Designing a minibinder against RimM

The target is RimM, a ribosome maturation factor from a Gammaproteobacteria bacterium, and the sequence used may cover just one domain.

Target sequence: MTNNESVVLGRITAVHGIKGWVTIRSFTAQPTDIFAYDLFIKNNKKNIKIIIEEFKVLTKKIIAKIKSVNHIEQAMPFVGEDLLTDKQNLSKDSDSEYFWYELISCEVYNKENKKLGVVKFLERIGDNDVMIISSDNEKQDVLIPFIKTYIVDVNLDQKLIKVDWDENF

The starting binder has 76 residues: RPASPRYRRALRDLVAALREELANGVSEDLDDDYFAIDEPEYRAKGRQIVEAIKRGDEREAMRAADEMLEVIERAQ

Computed backbone of the complex, before any changes:
């Protein structure tokens, strides 16, 4: 029995310059760890292998050079694409670290046990991973940073996340 | 050779994004290759932006970026 599931490790968010460099939003705990994995994107039911030849850590972003992508026109179609790896390539060094795929579909409750919604996906905003939580009862998603200030407990066996979140802010 | 509409849109988006970063106080290390543009109508403006950033002259970099955006928009 084989498990061919893929996991999102990052996203190409923008081009950088005219020579084909791109900006990477990393979803790994150490942001540059993403470049140690075998990466691909999905395009029309195909996996397209992504080979990173070089990366640089700038003040507020990480930029990368994809093999054979040498001009801004070649880089532009990649903007918005998720960078994937096979699930079997992942390792977990600590019980306190969570991959994004583990959190997706978890139900989110506040400290008073009120359901806030279900994690739809995560997005890196600034230095933080932010849970995008949708609810049948609300028209707007709730955005909660996945940091110890707000995260009380994570129970992956039951797909539950308890948060300390004040709806007034 | 003439710049394609797709290239012009990509260049516009690149310059606009850089302009916004400068307005938010983000400084970046750029080399001459960032805007090593072959098209004559954009080359001088791209060079102006890079040189201003290298000098730490963010006000001039923003002004040069605004001028470049105007040139690109006129081509549309």
């Amino acid at each position: 029995m084989t498990n061919n599931e893929s996991v999102v490790l990052g996203r190409i968010t923008a081009v950088h310059g005219i020579k084909g460099w791109v900006t990477i939003r990393s979803f790994t705990a150490q942001p540059t760890d993403i470049f140690a994995y075998d990466l691909f994107i999905k395009n029309n039911k195909k996996n397209i292998k992504i080979i990173i030849e070089e990366f640089k850590v700038l003040t507020k972003k990480i930029i990368a050079k994809i093999k054979s992508v040498n001009h801004i026109e070649q880089a532009m179609p990649f903007v918005g694409e998720d960078l994937l790896t096979d699930k079997q390539n992942l390792s977990k060094d600590s019980d306190s670290e969570y991959f994004w795929y583990e959190l997706i579909s978890c139900e989110v409750y506040n400290k008073e046990n009120k359901k806030l919604g279900v994690v739809k996906f995560l997005e890196r905003i600034g230095d933080n991973d932010v849970m995008i939580i949708s609810s049948d009862n609300e028209k707007q998603d709730v955005l909660i940073p996945f940091i110890k200030t707000y995260i009380v407990d994570v129970n992956l066996d039951q797909k539950l996340i308890k948060v300390d979140w004040d709806e007034n802010f | 050779r003439p710049a394609s509409p797709r290239y012009r849109r990509a260049l516009r988006d690149l310059v606009a994004a850089l302009r916004e970063e400068l307005a938010n106080g983000v400084s970046e290390d750029l080399d001459d290759d960032y805007f090593a543009i072959d098209e004559p109508e954009y080359r001088a403006k791209g060079r102006q932006i890079v040189e201003a950033i290298k000098r730490g002259d963010e006000r001039e970099a923003m002004r040069a970026a605004d001028e470049m955006l105007e040139v690109i928009e006129r081509a549309q």

The site on the target combines a helical patch (I72, E73 and M76), the strand residues V15 and I63, and loop residues including H16, G17, I18, K19, L58, T59 and K61. The starting binder meets it with its first helix and the long loop that follows. Each candidate carries one or more swaps in the binder and is compared with the parent, the best design so far. All structures and changes in binding are computed, and none is measured.

1. How does the candidate with L14N and D33V bind compared with the parent? It is predicted to bind more weakly. In the parent, L14 on the first helix rests against the target's V15, H16, G17 and I72, while D33 in the loop lies against the target's K19. Asparagine puts a polar amide on a largely nonpolar patch, and valine removes a negative charge beside a lysine. Either could be costly, but the candidate has no reliable modelled placement to show which.

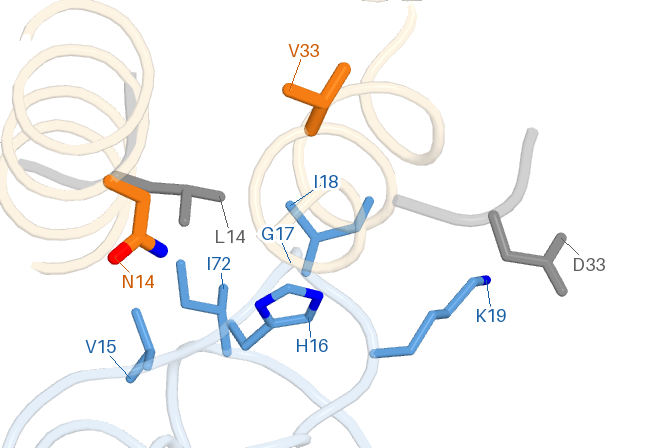
L14N and D33V, laid onto the parent's pose near the target's V15, H16, G17, I18, K19 and I72, with old side chains gray, new ones orange and target residues blue. Only one of the repeated predictions is pictured each time, with dashes for its possible hydrogen bonds; the description keeps to bonds found in a majority of the models.

2. Is binding preserved with D31N? It is preserved and improved in the prediction. The loop residue D31 has no lasting contact with the target, whereas N31 hydrogen bonds to the target's H16 and packs against its I63. Asparagine is about the same size as aspartate but uncharged, which probably makes it easier to settle beside a nonpolar side chain. This candidate becomes the parent.

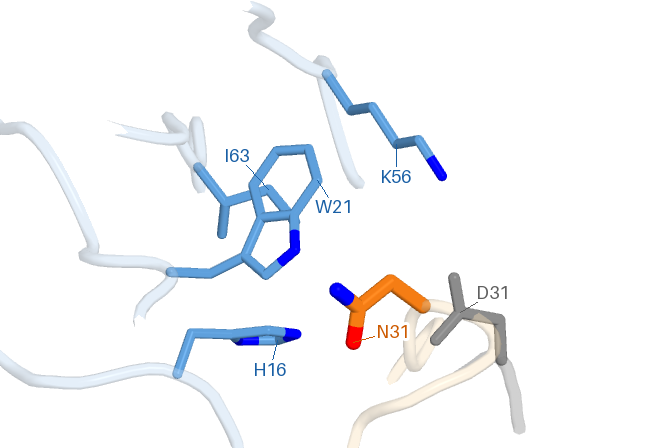
D31N, with the old binder laid onto the new pose, near the target's H16, W21, K56 and I63.

3. Does L11G leave binding unchanged? No, predicted binding falls sharply, and the model cannot place the binder with confidence. L11, in the first helix, only grazes the target's I18, so that contact hardly explains the loss. Glycine removes the side chain and favors helices poorly, suggesting that leucine supports the binder's own structure.

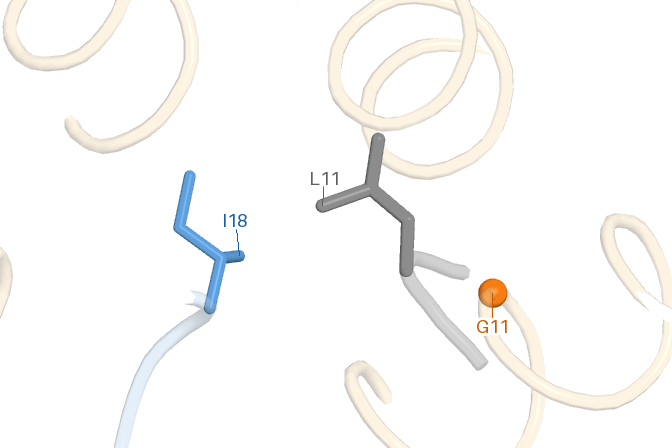
L11G beside the target's I18.

4. How do L14G and A36E together affect binding? The candidate is predicted to bind far more weakly, in no dependable pose. The parent's L14 covers the target's G17 and I72, and the backbone of its loop residue A36 hydrogen bonds to the target's K19. Glycine gives up the nonpolar cover and may loosen the helix. Glutamate could still make a backbone bond, though its bulk and charge might disturb the loop. The two effects cannot be separated.

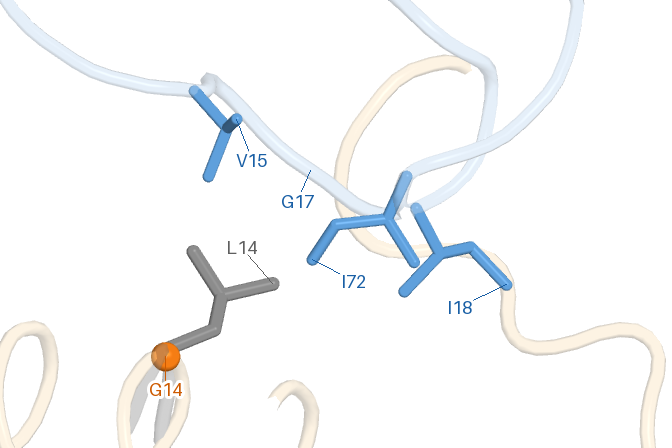
L14G, laid onto the parent's pose near the target's V15, G17, I18 and I72.

5. Does binding survive L11H and Y34E? No, it is predicted to be greatly reduced, and the placement becomes uncertain. The parent's Y34 lies against the target's H16 and G17 and forms a backbone-to-backbone hydrogen bond with its I18. A glycine leaves an open surface that suits a flat ring, which glutamate cannot supply. Histidine also makes position 11, at the edge of the target's I18, more polar, so either swap may be responsible.

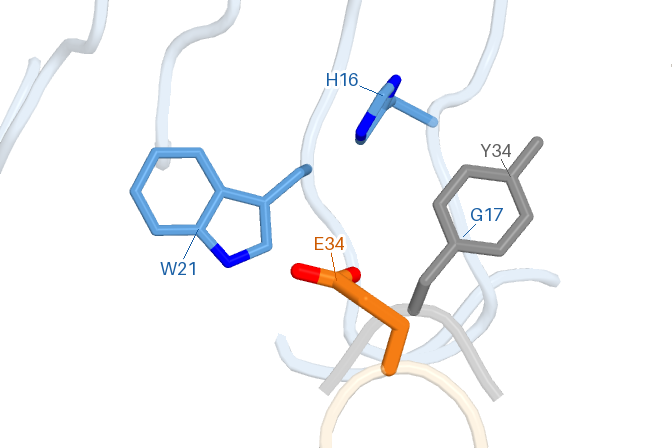
Y34E, laid onto the parent's pose near the target's H16, G17 and W21.

6. Is binding the same after A10E, D29P and Y34I? No, it drops steeply in the prediction, with no trustworthy pose. In the parent, A10 on the first helix fits against the target's I72 and M76, D29 in the loop touches the target's L58, and Y34 covers the target's H16 and G17. Glutamate brings charge to a nonpolar spot, proline restricts the loop, and isoleucine replaces a flat ring with a branched chain. Each is a plausible cause.

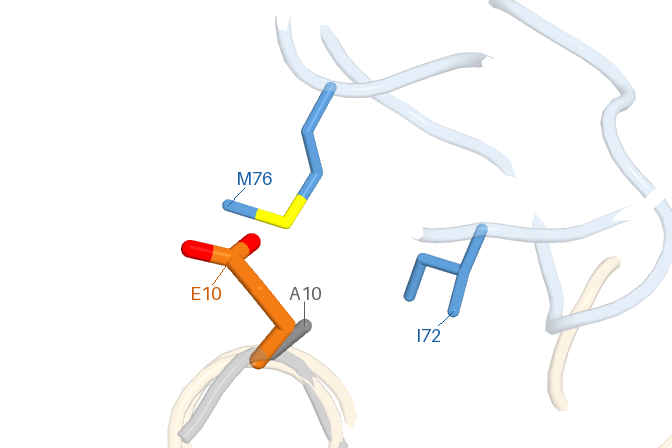
A10E, laid onto the parent's pose near the target's I72 and M76.

7. How does the Y7K candidate compare with the parent? Its predicted binding is much weaker, and its position on the target is unresolved. Y7, in the first helix, packs against the target's I72 and E73, and its backbone hydrogen bonds to that glutamate. Lysine might seem a natural partner for the acid, but this lone swap suggests that the ring's broad packing surface is worth more than a possible charge pair.

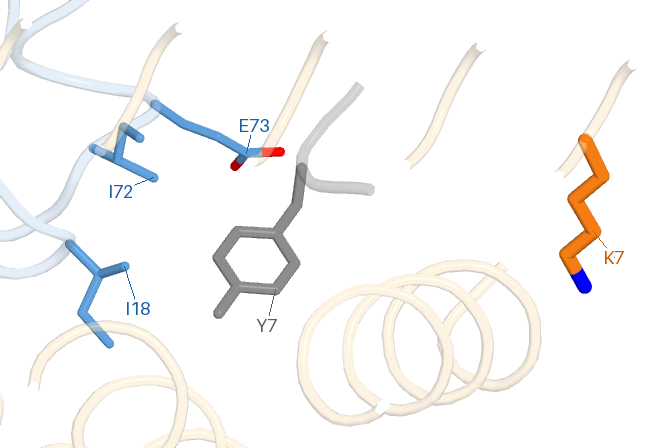
Y7K, laid onto the parent's pose near the target's I18, I72 and E73.

8. Is binding retained with A10S, L30I and Y34W? No, a large loss is predicted, without a convincing pose. Serine adds a hydroxyl where A10 meets the target's I72 and M76. Isoleucine changes the branching of loop residue L30, which brushes the target's H16. Tryptophan keeps position 34 aromatic but may be too large for the space over the target's H16 and G17. Even chemically similar replacements can be costly in combination.

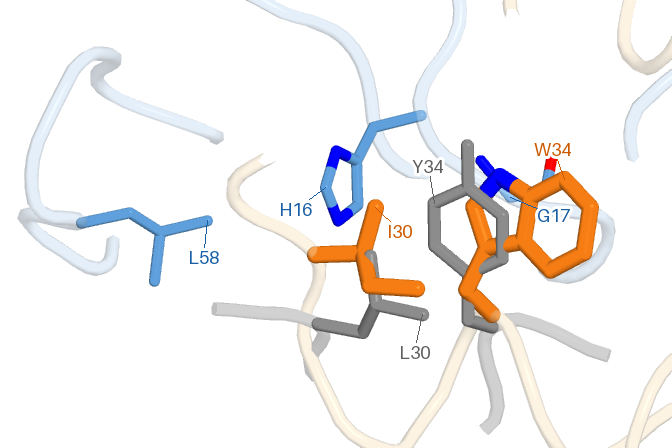
Y34W and L30I near the target's H16, G17 and L58.

9. Do R6E and D29E leave binding as it is? No, predicted binding goes up. R6, in the first helix, has only a glancing contact with the target's E73, and E6 has no steady one. E29 rests on the target's L58 as D29 does, with a longer reach. Hydrogen bonds to the target's E73 from the binder's S4 and Y7 backbone disappear, so the contacts do not explain the gain. Both swaps carry forward.

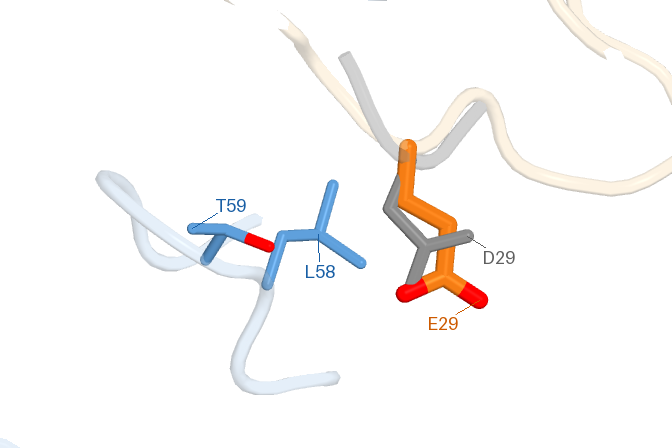
D29E near the target's L58 and T59.

10. What happens to binding with Y7W and L11Y? It is predicted to be far weaker, and the binder finds no clear placement. The parent's Y7 packs on the target's I72, with L11 one helical turn away, just reaching the target's I18. Enlarging both neighbors may crowd this face of the helix, although neither swap is tested alone.

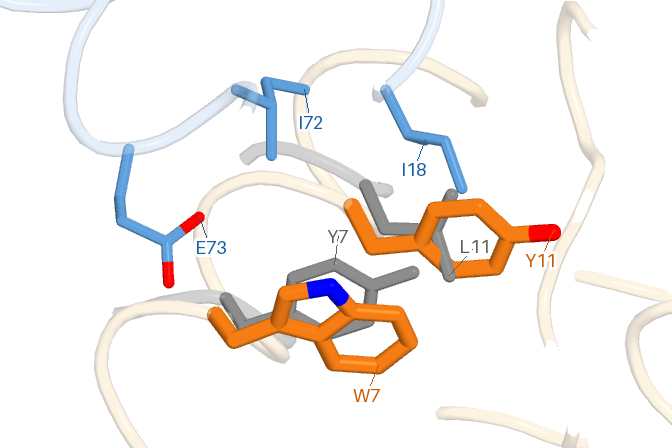
Y7W and L11Y near the target's I18, I72 and E73.

11. Is binding maintained with D13T and L30Y? No, the prediction shows it reduced. In the first helix, T13 packs against the target's M76, which D13 only skims. In the loop, however, Y30 loses leucine's light touch on the target's H16, and the binder's N31 no longer packs on the target's I63. The larger residue may shift the loop at a cost that outweighs the new helix contact.

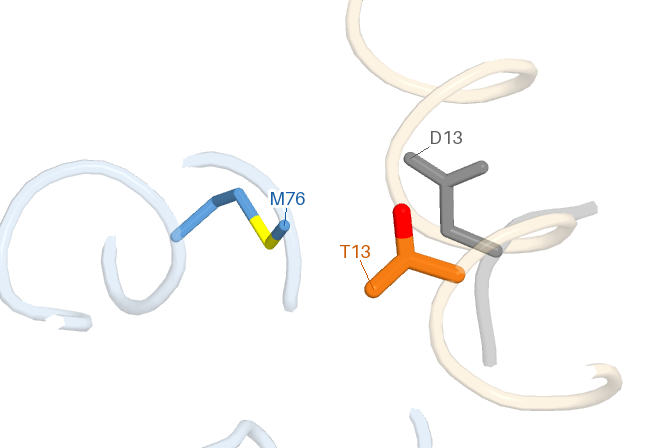
D13T beside the target's M76.

12. Is binding unaffected by V26E and L30Y? No, it goes down in the prediction. E26 just reaches the target's K60, where V26 has no steady contact, and Y30 now packs on the target's H16. The binder's E28 also gains packing on the target's T59 and hydrogen bonds to the backbone of T59 and K60. But the binder's E29 leaves the target's L58, and N31 leaves its I63. Both L30Y candidates lose that last contact, which implicates tyrosine without isolating it.

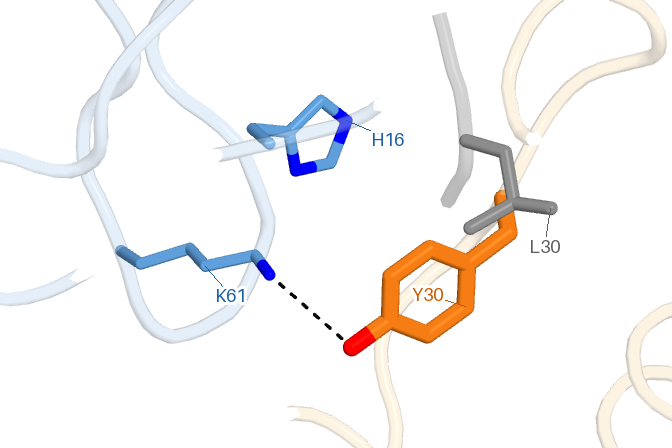
L30Y near the target's H16 and K61.

13. How does the candidate with S27D, E58A and V71A bind relative to the parent? It is predicted to bind more tightly. In the loop, D27 comes lightly against the target's K60, where S27 has no steady contact, and the opposite charges may help. Binder positions 58 and 71, in the third helix, make no steady target contact before or after, so any effect of the helix-friendly alanines is probably indirect. No swap can be credited alone, and all three carry forward.

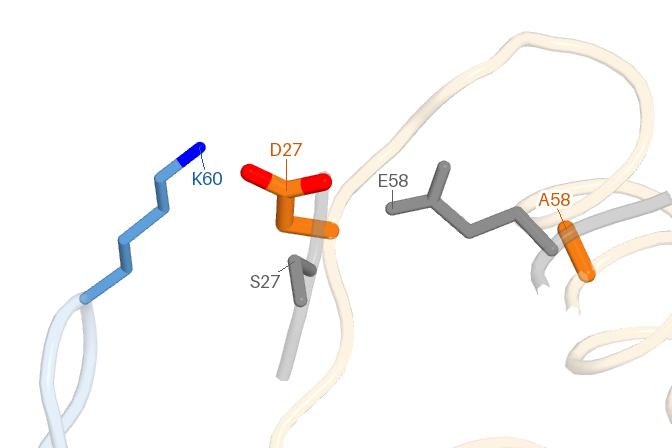
S27D and E58A, shown with the target's K60.

14. Is binding preserved with I37F and V50R? Yes, and it is predicted to improve. F37 in the loop packs on the target's I18, as I37 does, and its ring may cover that nonpolar side chain more fully. Position 50, in the binder's second helix, has no steady target contact as valine or arginine. The backbone hydrogen bond from the binder's A36 to the target's K19 is lost, so the source of the gain is uncertain. This candidate becomes the parent.

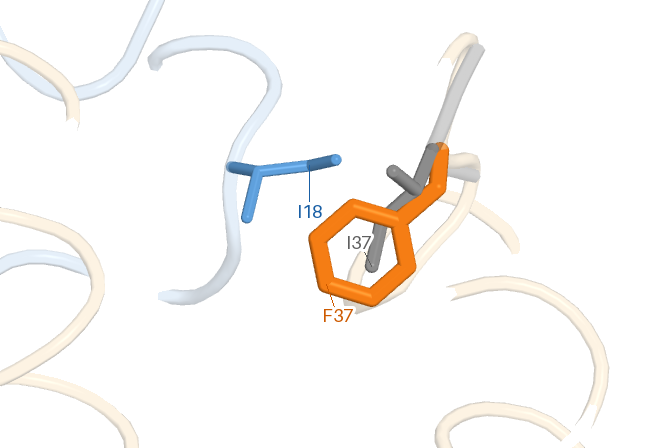
I37F beside the target's I18.

15. Do E6W, E28Y and E29R leave binding unchanged? No, predicted binding falls a long way, and no reliable pose emerges. In the parent, E28 forms a salt bridge with the target's K61, while E29 packs on the target's L58 and hydrogen bonds to its T59, including the backbone. Tyrosine cannot keep the salt bridge, and arginine brings positive charge toward a lysine-rich loop. Tryptophan adds bulk where E6 scarcely meets the target's E73. Losing the loop's acids is a likely, though unproven, cause.

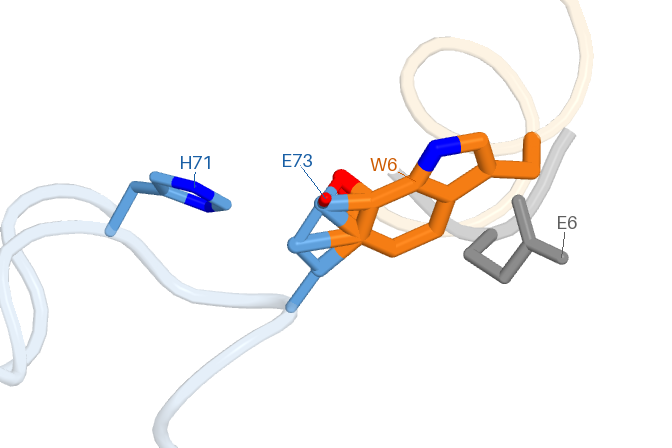
E6W near the target's H71 and E73.

16. How does binding with L30F and F35Y compare with the parent's? It is predicted to be much weaker, with the pose left in doubt. The parent's L30 and F35 make only faint contact with the target's H16 and I18, respectively, which says little about so large a loss. An added ring at 30 or hydroxyl at 35 may upset the packing that shapes the binder's loop.

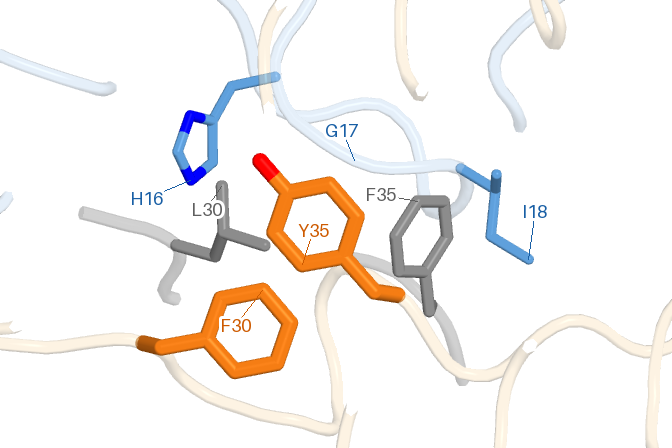
F35Y and L30F near the target's H16, G17 and I18.

The best design overall is candidate 14, carrying R6E, S27D, D29E, D31N, I37F, V50R, E58A and V71A. It is predicted to bind far better than the start, with a confidently modelled interface.

Final sequence: RPASPEYRRALRDLVAALREELANGVDEELNDDYFAFDEPEYRAKGRQIREAIKRGDAREAMRAADEMLEAIERAQ

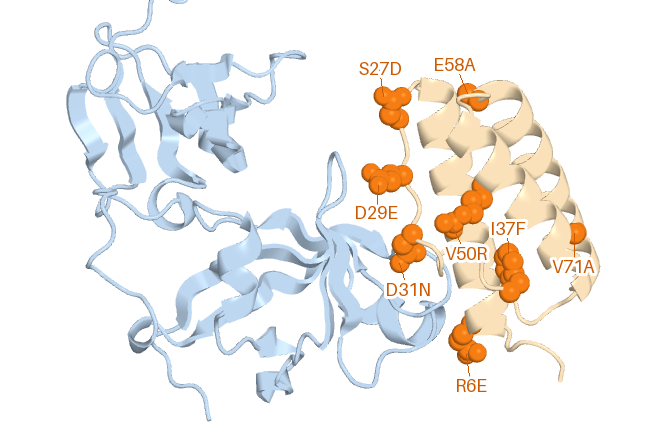
The final complex, with the target pale blue, the binder pale orange and side chains that differ from the start as orange spheres.

The predictions favor a binder helix that lays tyrosine at 7, a small alanine at 10 and leucine at 14 against the target's I72, with those residues also reaching the target's E73, M76 and G17, respectively. In the binder's loop, they favor neutral N31 against the target's H16 and I63, Y34 over H16 and G17 with a backbone bond to I18, and a nonpolar residue such as F37 on I18. Acidic side chains suit the surrounding polar residues: the binder's E28 pairs with the target's K61, E29 bonds to T59, and D38 pairs with K19, which the binder's D33 and A36 also touch.

The predictions argue most directly against lysine at binder position 7 and glycine at 11. Evidence from combined swaps also cautions against polar residues at 10, replacing L14 or Y34, removing the acids at 28 and 29, and aromatic rings at 11 or 30. Residues that hardly touch the target may still hold the binding surface in shape.